# Editing a nanobody against D,D-heptose 1,7-bisphosphate phosphatase

A tryptophan in a loop marks one edge of this site on D,D-heptose 1,7-bisphosphate phosphatase from Armatimonadota. The starting nanobody rests its CDR3 against that ring and pairs it with a target strand, while CDR1 and CDR2 face a polar helix. Every structure and binding effect described here is computed rather than measured.

Target sequence: MRRALFLDRDGVLNVDISPYVPDLASFEVFPYTLDALKMFHEAGFEFYVVSNQQGVSLGITPAGELEKMSQRLQEIVRPHGFEFRRFYYATDLDEADHPWRKPKPGMILQAVEDFGISLEGALLIGDKWSDIVAAEAAGIPGYLVYSGVSSSRADWEGRCHPAGEFSNLLEAAHALAIA

Starting nanobody: EVQLVESGGGLVQAGGSLRLFCAASGFTFSKSYMAWLRQAPGKRREWVADITSDGNAIYADSVKDRFTISRDNAKNTVSLQMNSLKPEDTAIYFCARGEVEIYPGAIIIDLDFDYWGQGTQVTVSS

Predicted complex (target, then binder):
Amino acid sequence: MRRALFLDRDGVLNVDISPYVPDLASFEVFPYTLDALKMFHEAGFEFYVVSNQQGVSLGITPAGELEKMSQRLQEIVRPHGFEFRRFYYATDLDEADHPWRKPKPGMILQAVEDFGISLEGALLIGDKWSDIVAAEAAGIPGYLVYSGVSSSRADWEGRCHPAGEFSNLLEAAHALAIA
Amino acid sequence: EVQLVESGGGLVQAGGSLRLFCAASGFTFSKSYMAWLRQAPGKRREWVADITSDGNAIYADSVKDRFTISRDNAKNTVSLQMNSLKPEDTAIYFCARGEVEIYPGAIIIDLDFDYWGQGTQVTVSS
């Protein structure tokens, strides 16, 4: 049985840029991302990106640039025999309170519906408290990495309950990517 | 109804060139993500190249610098220029569609290629 791995994008797969990554030229995948994803793939995980991208509605990130960033991620992994199953982006303003925007679980639940995903053995990796709350609301464990917005427990403590914490995605893979 | 019709295949000597075409209908082509896949006899279907809705292209290592994918949104076509062909390029070539779905407050990008055409045969003789 294949396990779902829900992945935030910015600060997990690629370098986070304030306020948002505006274009492909600014999109820097971490040097360890491929190695981490290979470990998760070998452990039987399938990958779903679930990312807040308010920059689209703010006029910072054109929709076509999200397409190119998603294509870049596929370009990195496909030579190694796997791929991201789907990319989900919540693009509305925070104020719109869209059901997809984390900390709500809407993107996770949409992927579950689209693919008939079993949540048994599923997990989420994110860099913000809102990622962890979205995982909690979907009934799966959320793991926090310190490679993006959050740099210490002070940035999330009291707001969410991570199942674990790691320096980055590769450290998470060493601990979690077990068959 | 989605239709993808490939053409331009044939027999060519090693070192030669062919240009494949794919005519698309039944969806909003200008907002689609398009690809070429291929399947050699007795092998699994493999990804060759893909192109974003606005024309950004990427290639498998085995065809990089020899093949060029392009699109014409006015004619609803995607093409694959294949140069310096090798016997290893012998396969049925398929045009495939991914989806970029834009909704209020949401974008879904599906690059898993869930639909492809009937294919066109390319045979490269040594």

Numbering runs sequentially along each chain rather than following an antibody scheme.

## 1. Lys31Asn/Ser53Thr

Lys31Asn/Ser53Thr is predicted to be advantageous, and both edits are carried forward. In CDR2, Thr53 keeps serine's hydrogen bonds to target Glu67 and adds packing against it, plausibly through its extra methyl group. Position 31 in CDR1 has no steady target contact before or after, though neither edit is tested alone.

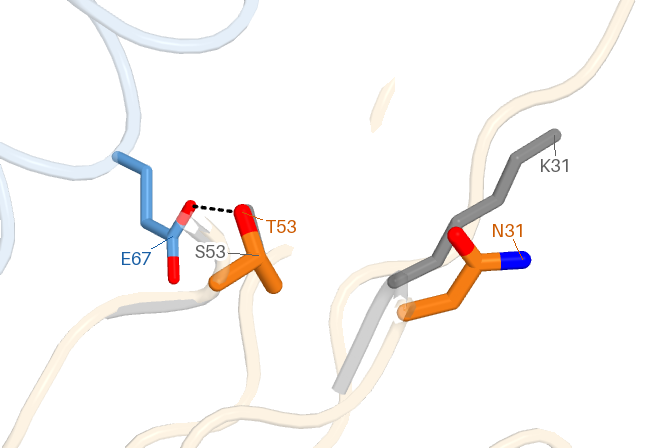
Ser53Thr and Lys31Asn with target Glu67, showing old side chains in gray, new ones in orange and the target in blue. Here and below, any dashes link polar atoms that lie close in one sampled model; the text follows the consensus of the predictions, so the two can differ.

## 2. Asp110Ser

With Asp110Ser in CDR3, computed binding goes up, making this the best design so far. A salt bridge to target Arg86 becomes a hydrogen bond. Charged groups are costly to strip of water, so a small neutral partner may be the better bargain here.

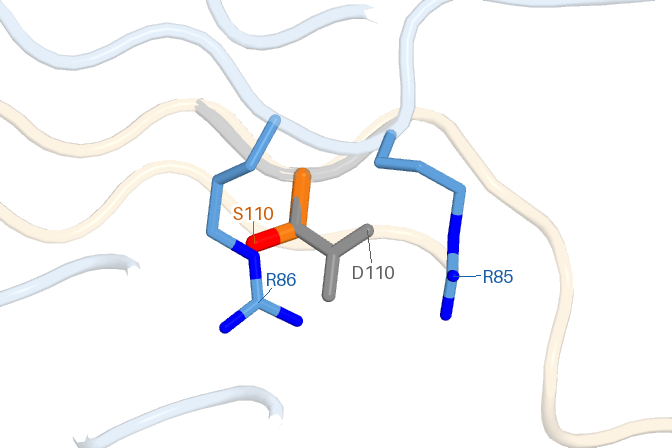
Asp110Ser beside target Arg85 and Arg86.

## 3. Tyr33Glu/Asn56Glu

Tyr33Glu/Asn56Glu ranks far lower than the best design so far and is dropped. In CDR1, a ring lying against target Glu67 gives way to a negative charge that probably repels it. In CDR2, Glu56 gains a salt bridge to target Lys68 but loses asparagine's hydrogen bonds to target Gln71. Either edit could be responsible.

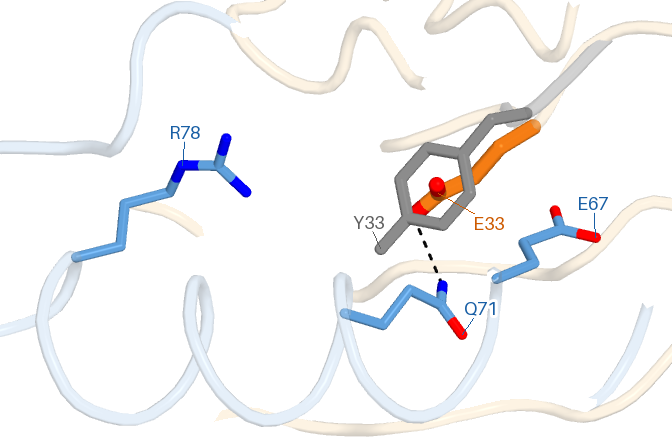
Tyr33Glu with target Glu67, Gln71 and Arg78.

## 4. Ile58Phe

Ile58Phe in CDR2 is predicted to be very damaging, so isoleucine stays. The ring still touches target Glu75 but trades Gln71 for Pro79. Binder Tyr33 and Asn56 also lose their hydrogen bonds to target Gln71, suggesting that the added bulk displaces its neighbours.

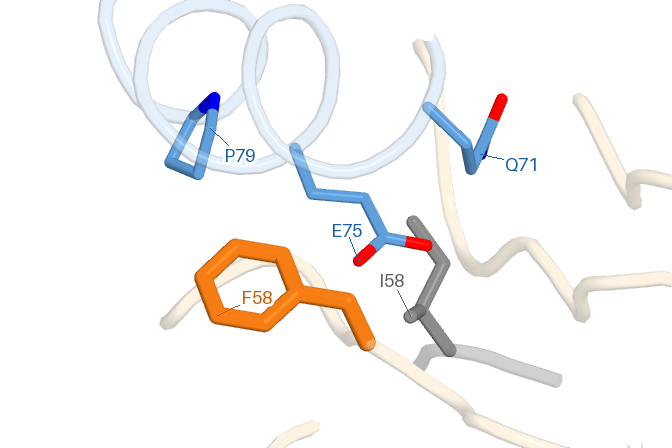
Ile58Phe with target Gln71, Glu75 and Pro79.

## 5. Ala106Val

Ala106Val in CDR3 is predicted to be tolerated, ranking about the same, and is not kept. Like alanine, valine leans on target Trp100 and bonds through its backbone to target Thr91. The larger side chain finds no new partner, and binder Pro104 loses its backbone hydrogen bond to target His98.

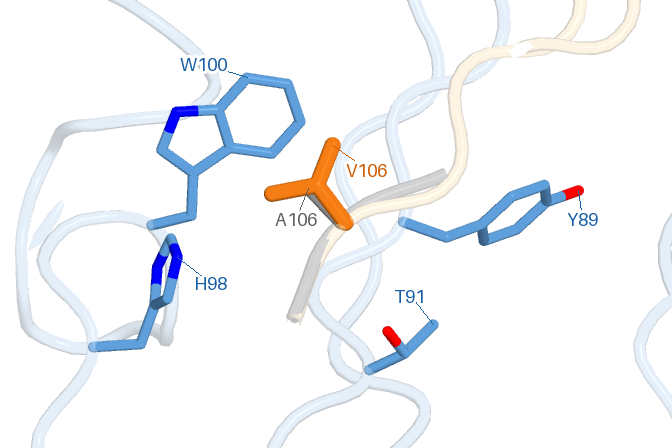
Ala106Val among target Tyr89, Thr91, His98 and Trp100.

## 6. Asp50Gln/Ile107Tyr

Computed binding goes down sharply with Asp50Gln/Ile107Tyr, and the pair is discarded. Previously, Asp50 in CDR2 bonds to target Gln71 and pairs its charge with Arg78, while Ile107 in CDR3 fits against target Ala63, Tyr89 and Thr91. The edited nanobody cannot be placed reliably, so lost charge pairing and crowding by tyrosine are only possible explanations.

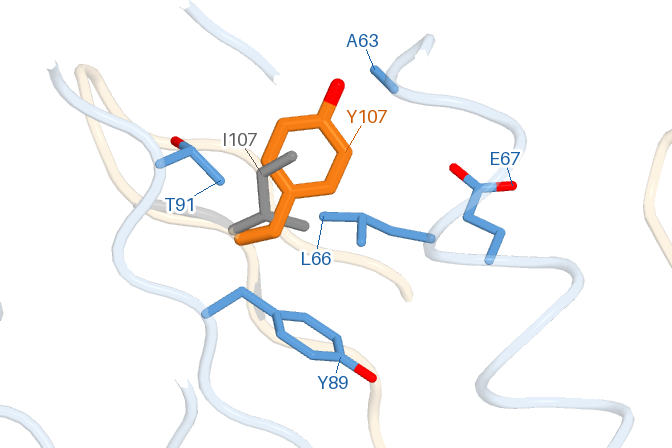
Ile107Tyr with target Ala63, Leu66, Glu67, Tyr89 and Thr91.

## 7. Thr52Asn/Ile109Leu

The Thr52Asn/Ile109Leu design ranks much lower and is set aside. In CDR2, Thr52 lies against target Glu67, Lys68 and Gln71, whereas asparagine only grazes Gln71, and binder Thr53 loses its hold on Glu67. In CDR3, Leu109 preserves backbone pairing with target Phe87 but no longer reaches Leu66 or Ser70. Poorer fit at either position could explain the result.

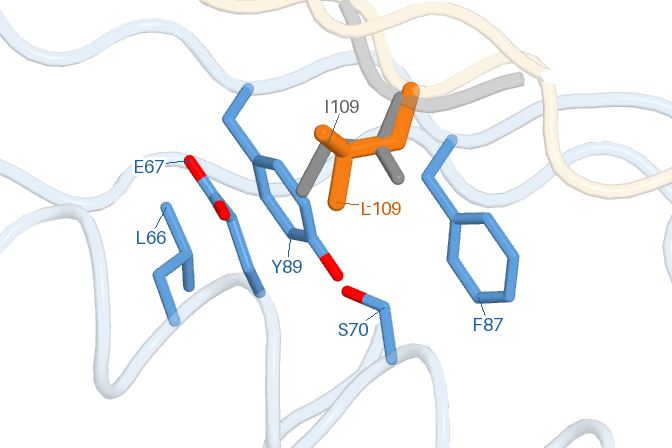
Ile109Leu among target Leu66, Glu67, Ser70, Phe87 and Tyr89.

## 8. Thr52His

Thr52His is predicted to be strongly damaging, and threonine remains. Histidine forms a hydrogen bond to target Glu67 but gives up Lys68 and Gln71. Binder Tyr33 also leaves target Gln71, and framework Trp47 leaves target Arg78. The ring seems to seat CDR2 poorly on the helix.

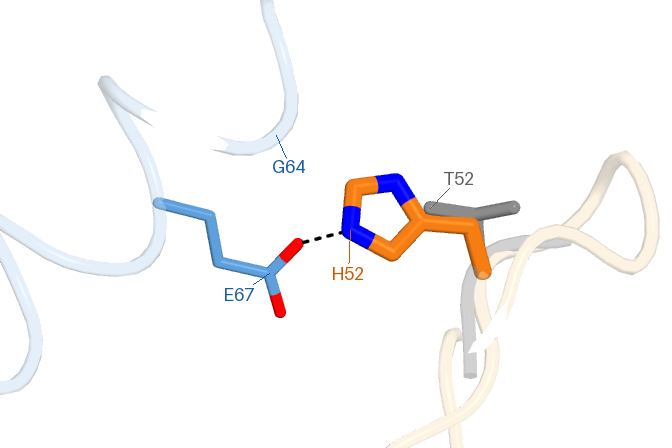
Thr52His with target Gly64 and Glu67, the old binder overlaid on the new pose.

## 9. Asn56Ser

Asn56Ser sends computed binding far down and is not adopted. Serine retains the contact with target Lys68 and the backbone hydrogen bond to Gln71, but the side-chain bond disappears. In this arrangement of CDR2, asparagine's longer reach appears to matter.

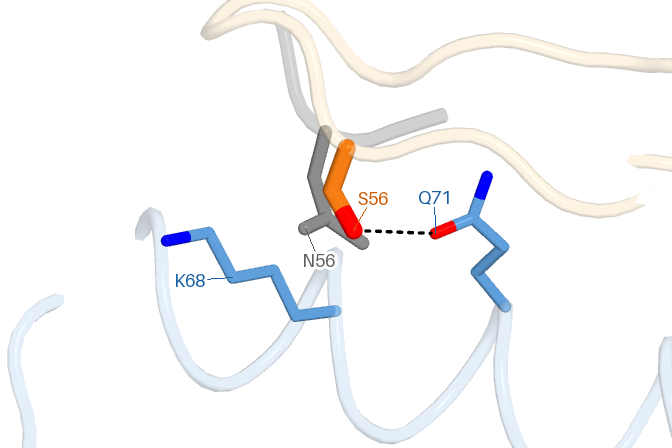
Asn56Ser beside target Lys68 and Gln71.

## 10. Ile51Asn/Thr52Ile/Asn56Ser/Ile108Val

Ile51Asn/Thr52Ile/Asn56Ser/Ile108Val ranks higher and becomes the best design so far. Ile52 rests on target Gly64, Glu67 and Lys68, where glycine's lack of a side chain may leave room for it. Asn51 has no steady target contact, Ser56 merely brushes target Lys68, and Val108 in CDR3 keeps isoleucine's contacts with target Arg86, Tyr88 and Trp100.

The framework contacts shift too: binder Arg44 meets target Gly81, and binder Trp47 moves from target Arg78 to Gln71 and Glu75. This reseating may explain why Ser56 is now acceptable, but no single edit can take the credit.

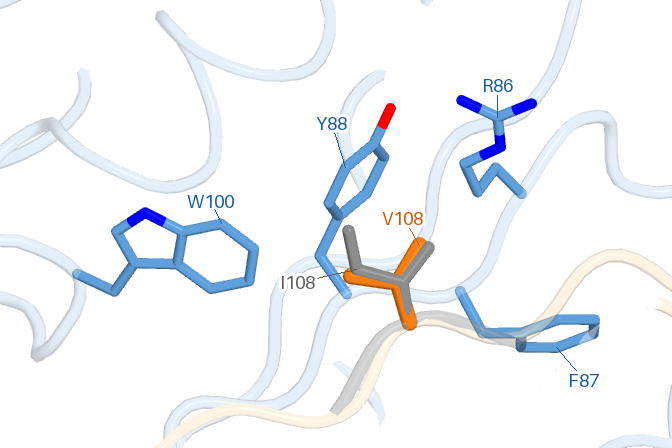
Ile108Val with target Arg86, Phe87, Tyr88 and Trp100.

## 11. Ile52Ser/Thr53Ser

Ile52Ser/Thr53Ser is predicted to be highly damaging and is rejected. Ser52 abandons the patch around target Gly64 for a hydrogen bond to Glu75, while Ser53 loses target Glu67 and scarcely reaches Gln71. With less side-chain bulk to hold it, CDR2 apparently slides along the helix.

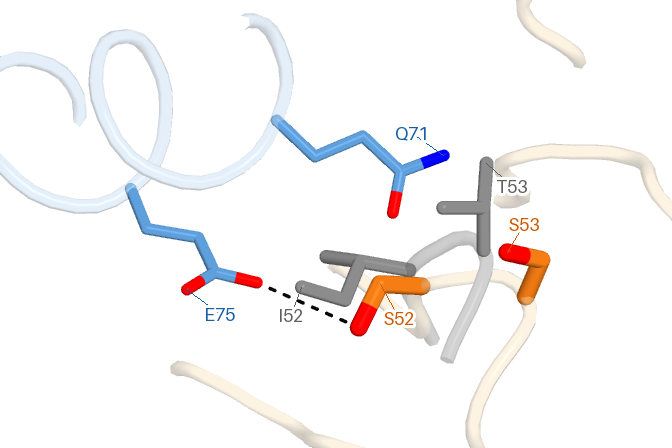
Ile52Ser/Thr53Ser with target Gln71 and Glu75, the old binder overlaid on the new pose.

## 12. Ile52Leu

Ile52Leu ranks far lower, so isoleucine is retained. Leucine touches target Glu75 instead of Gly64, Glu67 and Lys68, and binder Tyr33 loses Glu67 as well. Because these side chains are isomers, shape is the likely cause: isoleucine, like threonine, branches at the beta carbon, while leucine branches farther out.

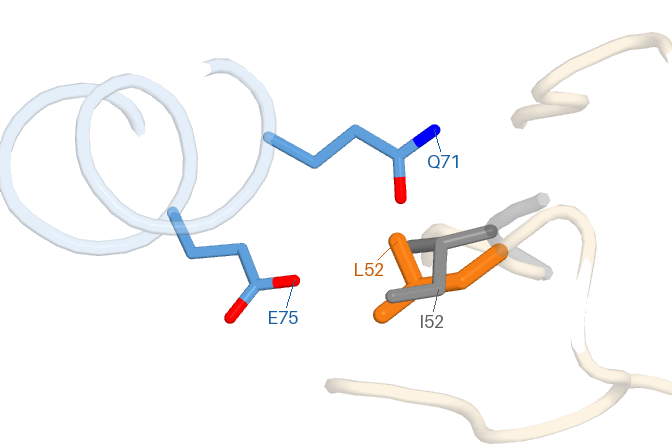
Ile52Leu with target Gln71 and Glu75, the old binder overlaid on the new pose.

## 13. Ile52Asn/Ile107Val

With Ile52Asn/Ile107Val, computed binding drops steeply, and neither edit is kept. Asn52 makes no lasting contact with the target. Val107 maintains backbone pairing with target Tyr89 and lies against Tyr89 and Thr91, but loses Ala63. Earlier results cast suspicion on position 52, although valine may contribute.

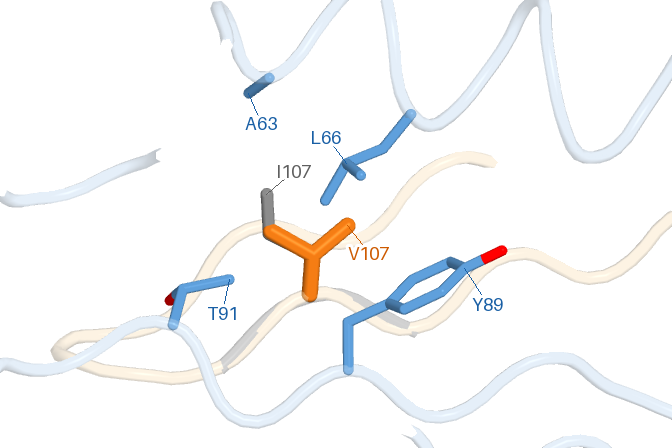
Ile107Val with target Ala63, Leu66, Tyr89 and Thr91.

## 14. Asp50Leu/Ile52Lys/Ser110Asp/Phe113Arg

Asp50Leu/Ile52Lys/Ser110Asp/Phe113Arg is predicted to be severely damaging and is discarded. It removes Asp50's ability to bond to target Gln71, reverses the favorable edit at 110, and puts charges where Ile52 meets the helix and Phe113 of CDR3 covers target Gln71 and Arg78. No dependable model of the complex emerges, so the cause remains unresolved.

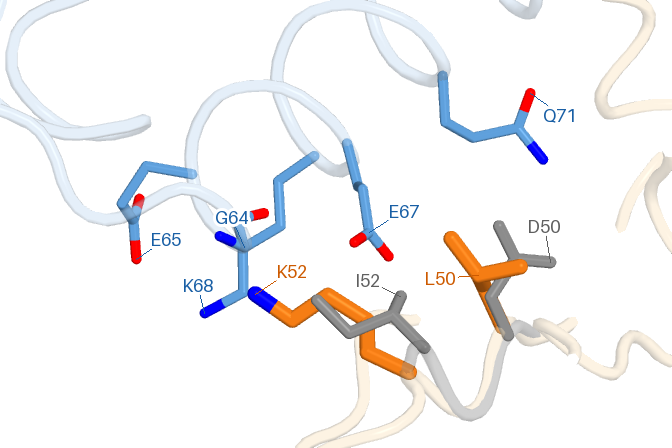
Ile52Lys and Asp50Leu with target Gly64, Glu65, Glu67, Lys68 and Gln71, the variant overlaid on the earlier design's pose.

## 15. Asp50Tyr/Ile58Leu/Ile107Val/Ser110Asn

Asp50Tyr/Ile58Leu/Ile107Val/Ser110Asn ranks much lower and is not carried forward. Tyr50 and Leu58 keep their predecessors' partners on the helix. Val107 again loses target Ala63, and Asn110 touches target Arg86 without serine's hydrogen bond. These modest differences do not clearly explain so large a fall.

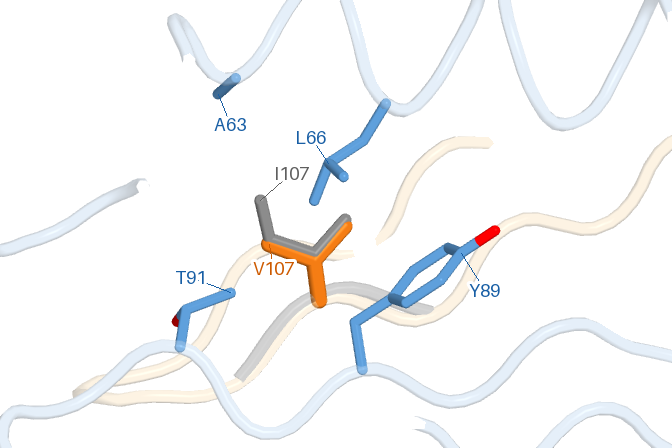
Ile107Val beside target Ala63, Leu66, Tyr89 and Thr91.

## 16. Ser56Asp

Computed binding goes far down with Ser56Asp, and serine stays. A glancing contact with target Lys68 vanishes, and no salt bridge replaces it. Binder Ile52 loses target Glu67, and binder Arg44 loses target Gly81. The charge may unsettle CDR2, though the contacts at position 56 explain little.

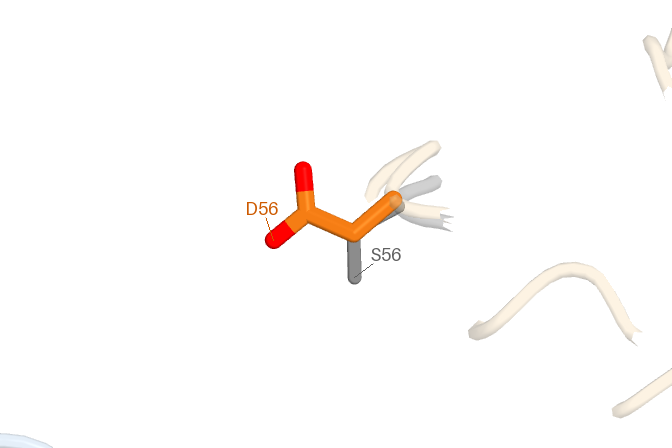
Ser56Asp with the old binder overlaid on the new pose and no target residue near enough to draw.

## The resulting nanobody

Design 10 is the overall best, ranking far higher than the start with a confidently predicted interface. It carries Lys31Asn/Ile51Asn/Thr52Ile/Ser53Thr/Asn56Ser/Ile108Val/Asp110Ser.

Final sequence: EVQLVESGGGLVQAGGSLRLFCAASGFTFSNSYMAWLRQAPGKRREWVADNITDGSAIYADSVKDRFTISRDNAKNTVSLQMNSLKPEDTAIYFCARGEVEIYPGAIVISLDFDYWGQGTQVTVSS

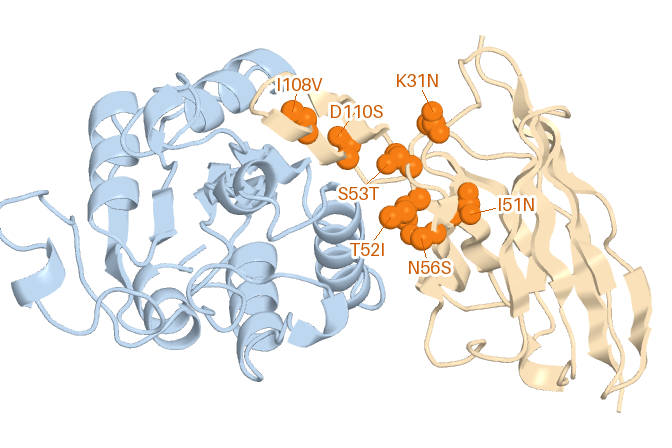
The final complex, with the target in pale blue, the binder in pale orange and side chains that differ from the start as orange spheres.

## What this target wants from a binder

The predictions favor a CDR3 whose backbone pairs with target Phe87, Tyr89 and Thr91 through binder Ile109, Ile107 and Gly105. Aliphatic side chains suit this stretch: alanine or valine at 106 and valine or isoleucine at 108 meet target Trp100. Isoleucine is the safest choice at 107 and 109, though replacements appear only alongside other edits. At binder position 110, serine is preferred to aspartate opposite target Arg86.

Along the helix, the predictions favor a beta-branched residue at binder position 52, a hydroxyl at 53 for target Glu67, and Asp50 and Ile58 against target Gln71. Binder Tyr33, Trp47, Leu111 and Phe113 supply further packing. Position 56 depends on context, with asparagine preferred beside Thr52 and serine accepted in the reseated loop.

The changes to avoid are leucine or histidine at 52, phenylalanine at 58, aspartate at 56, and probably an acid at 33. A new hydrogen bond or salt bridge is unlikely to raise computed binding if CDR2 loses its fit on the helix.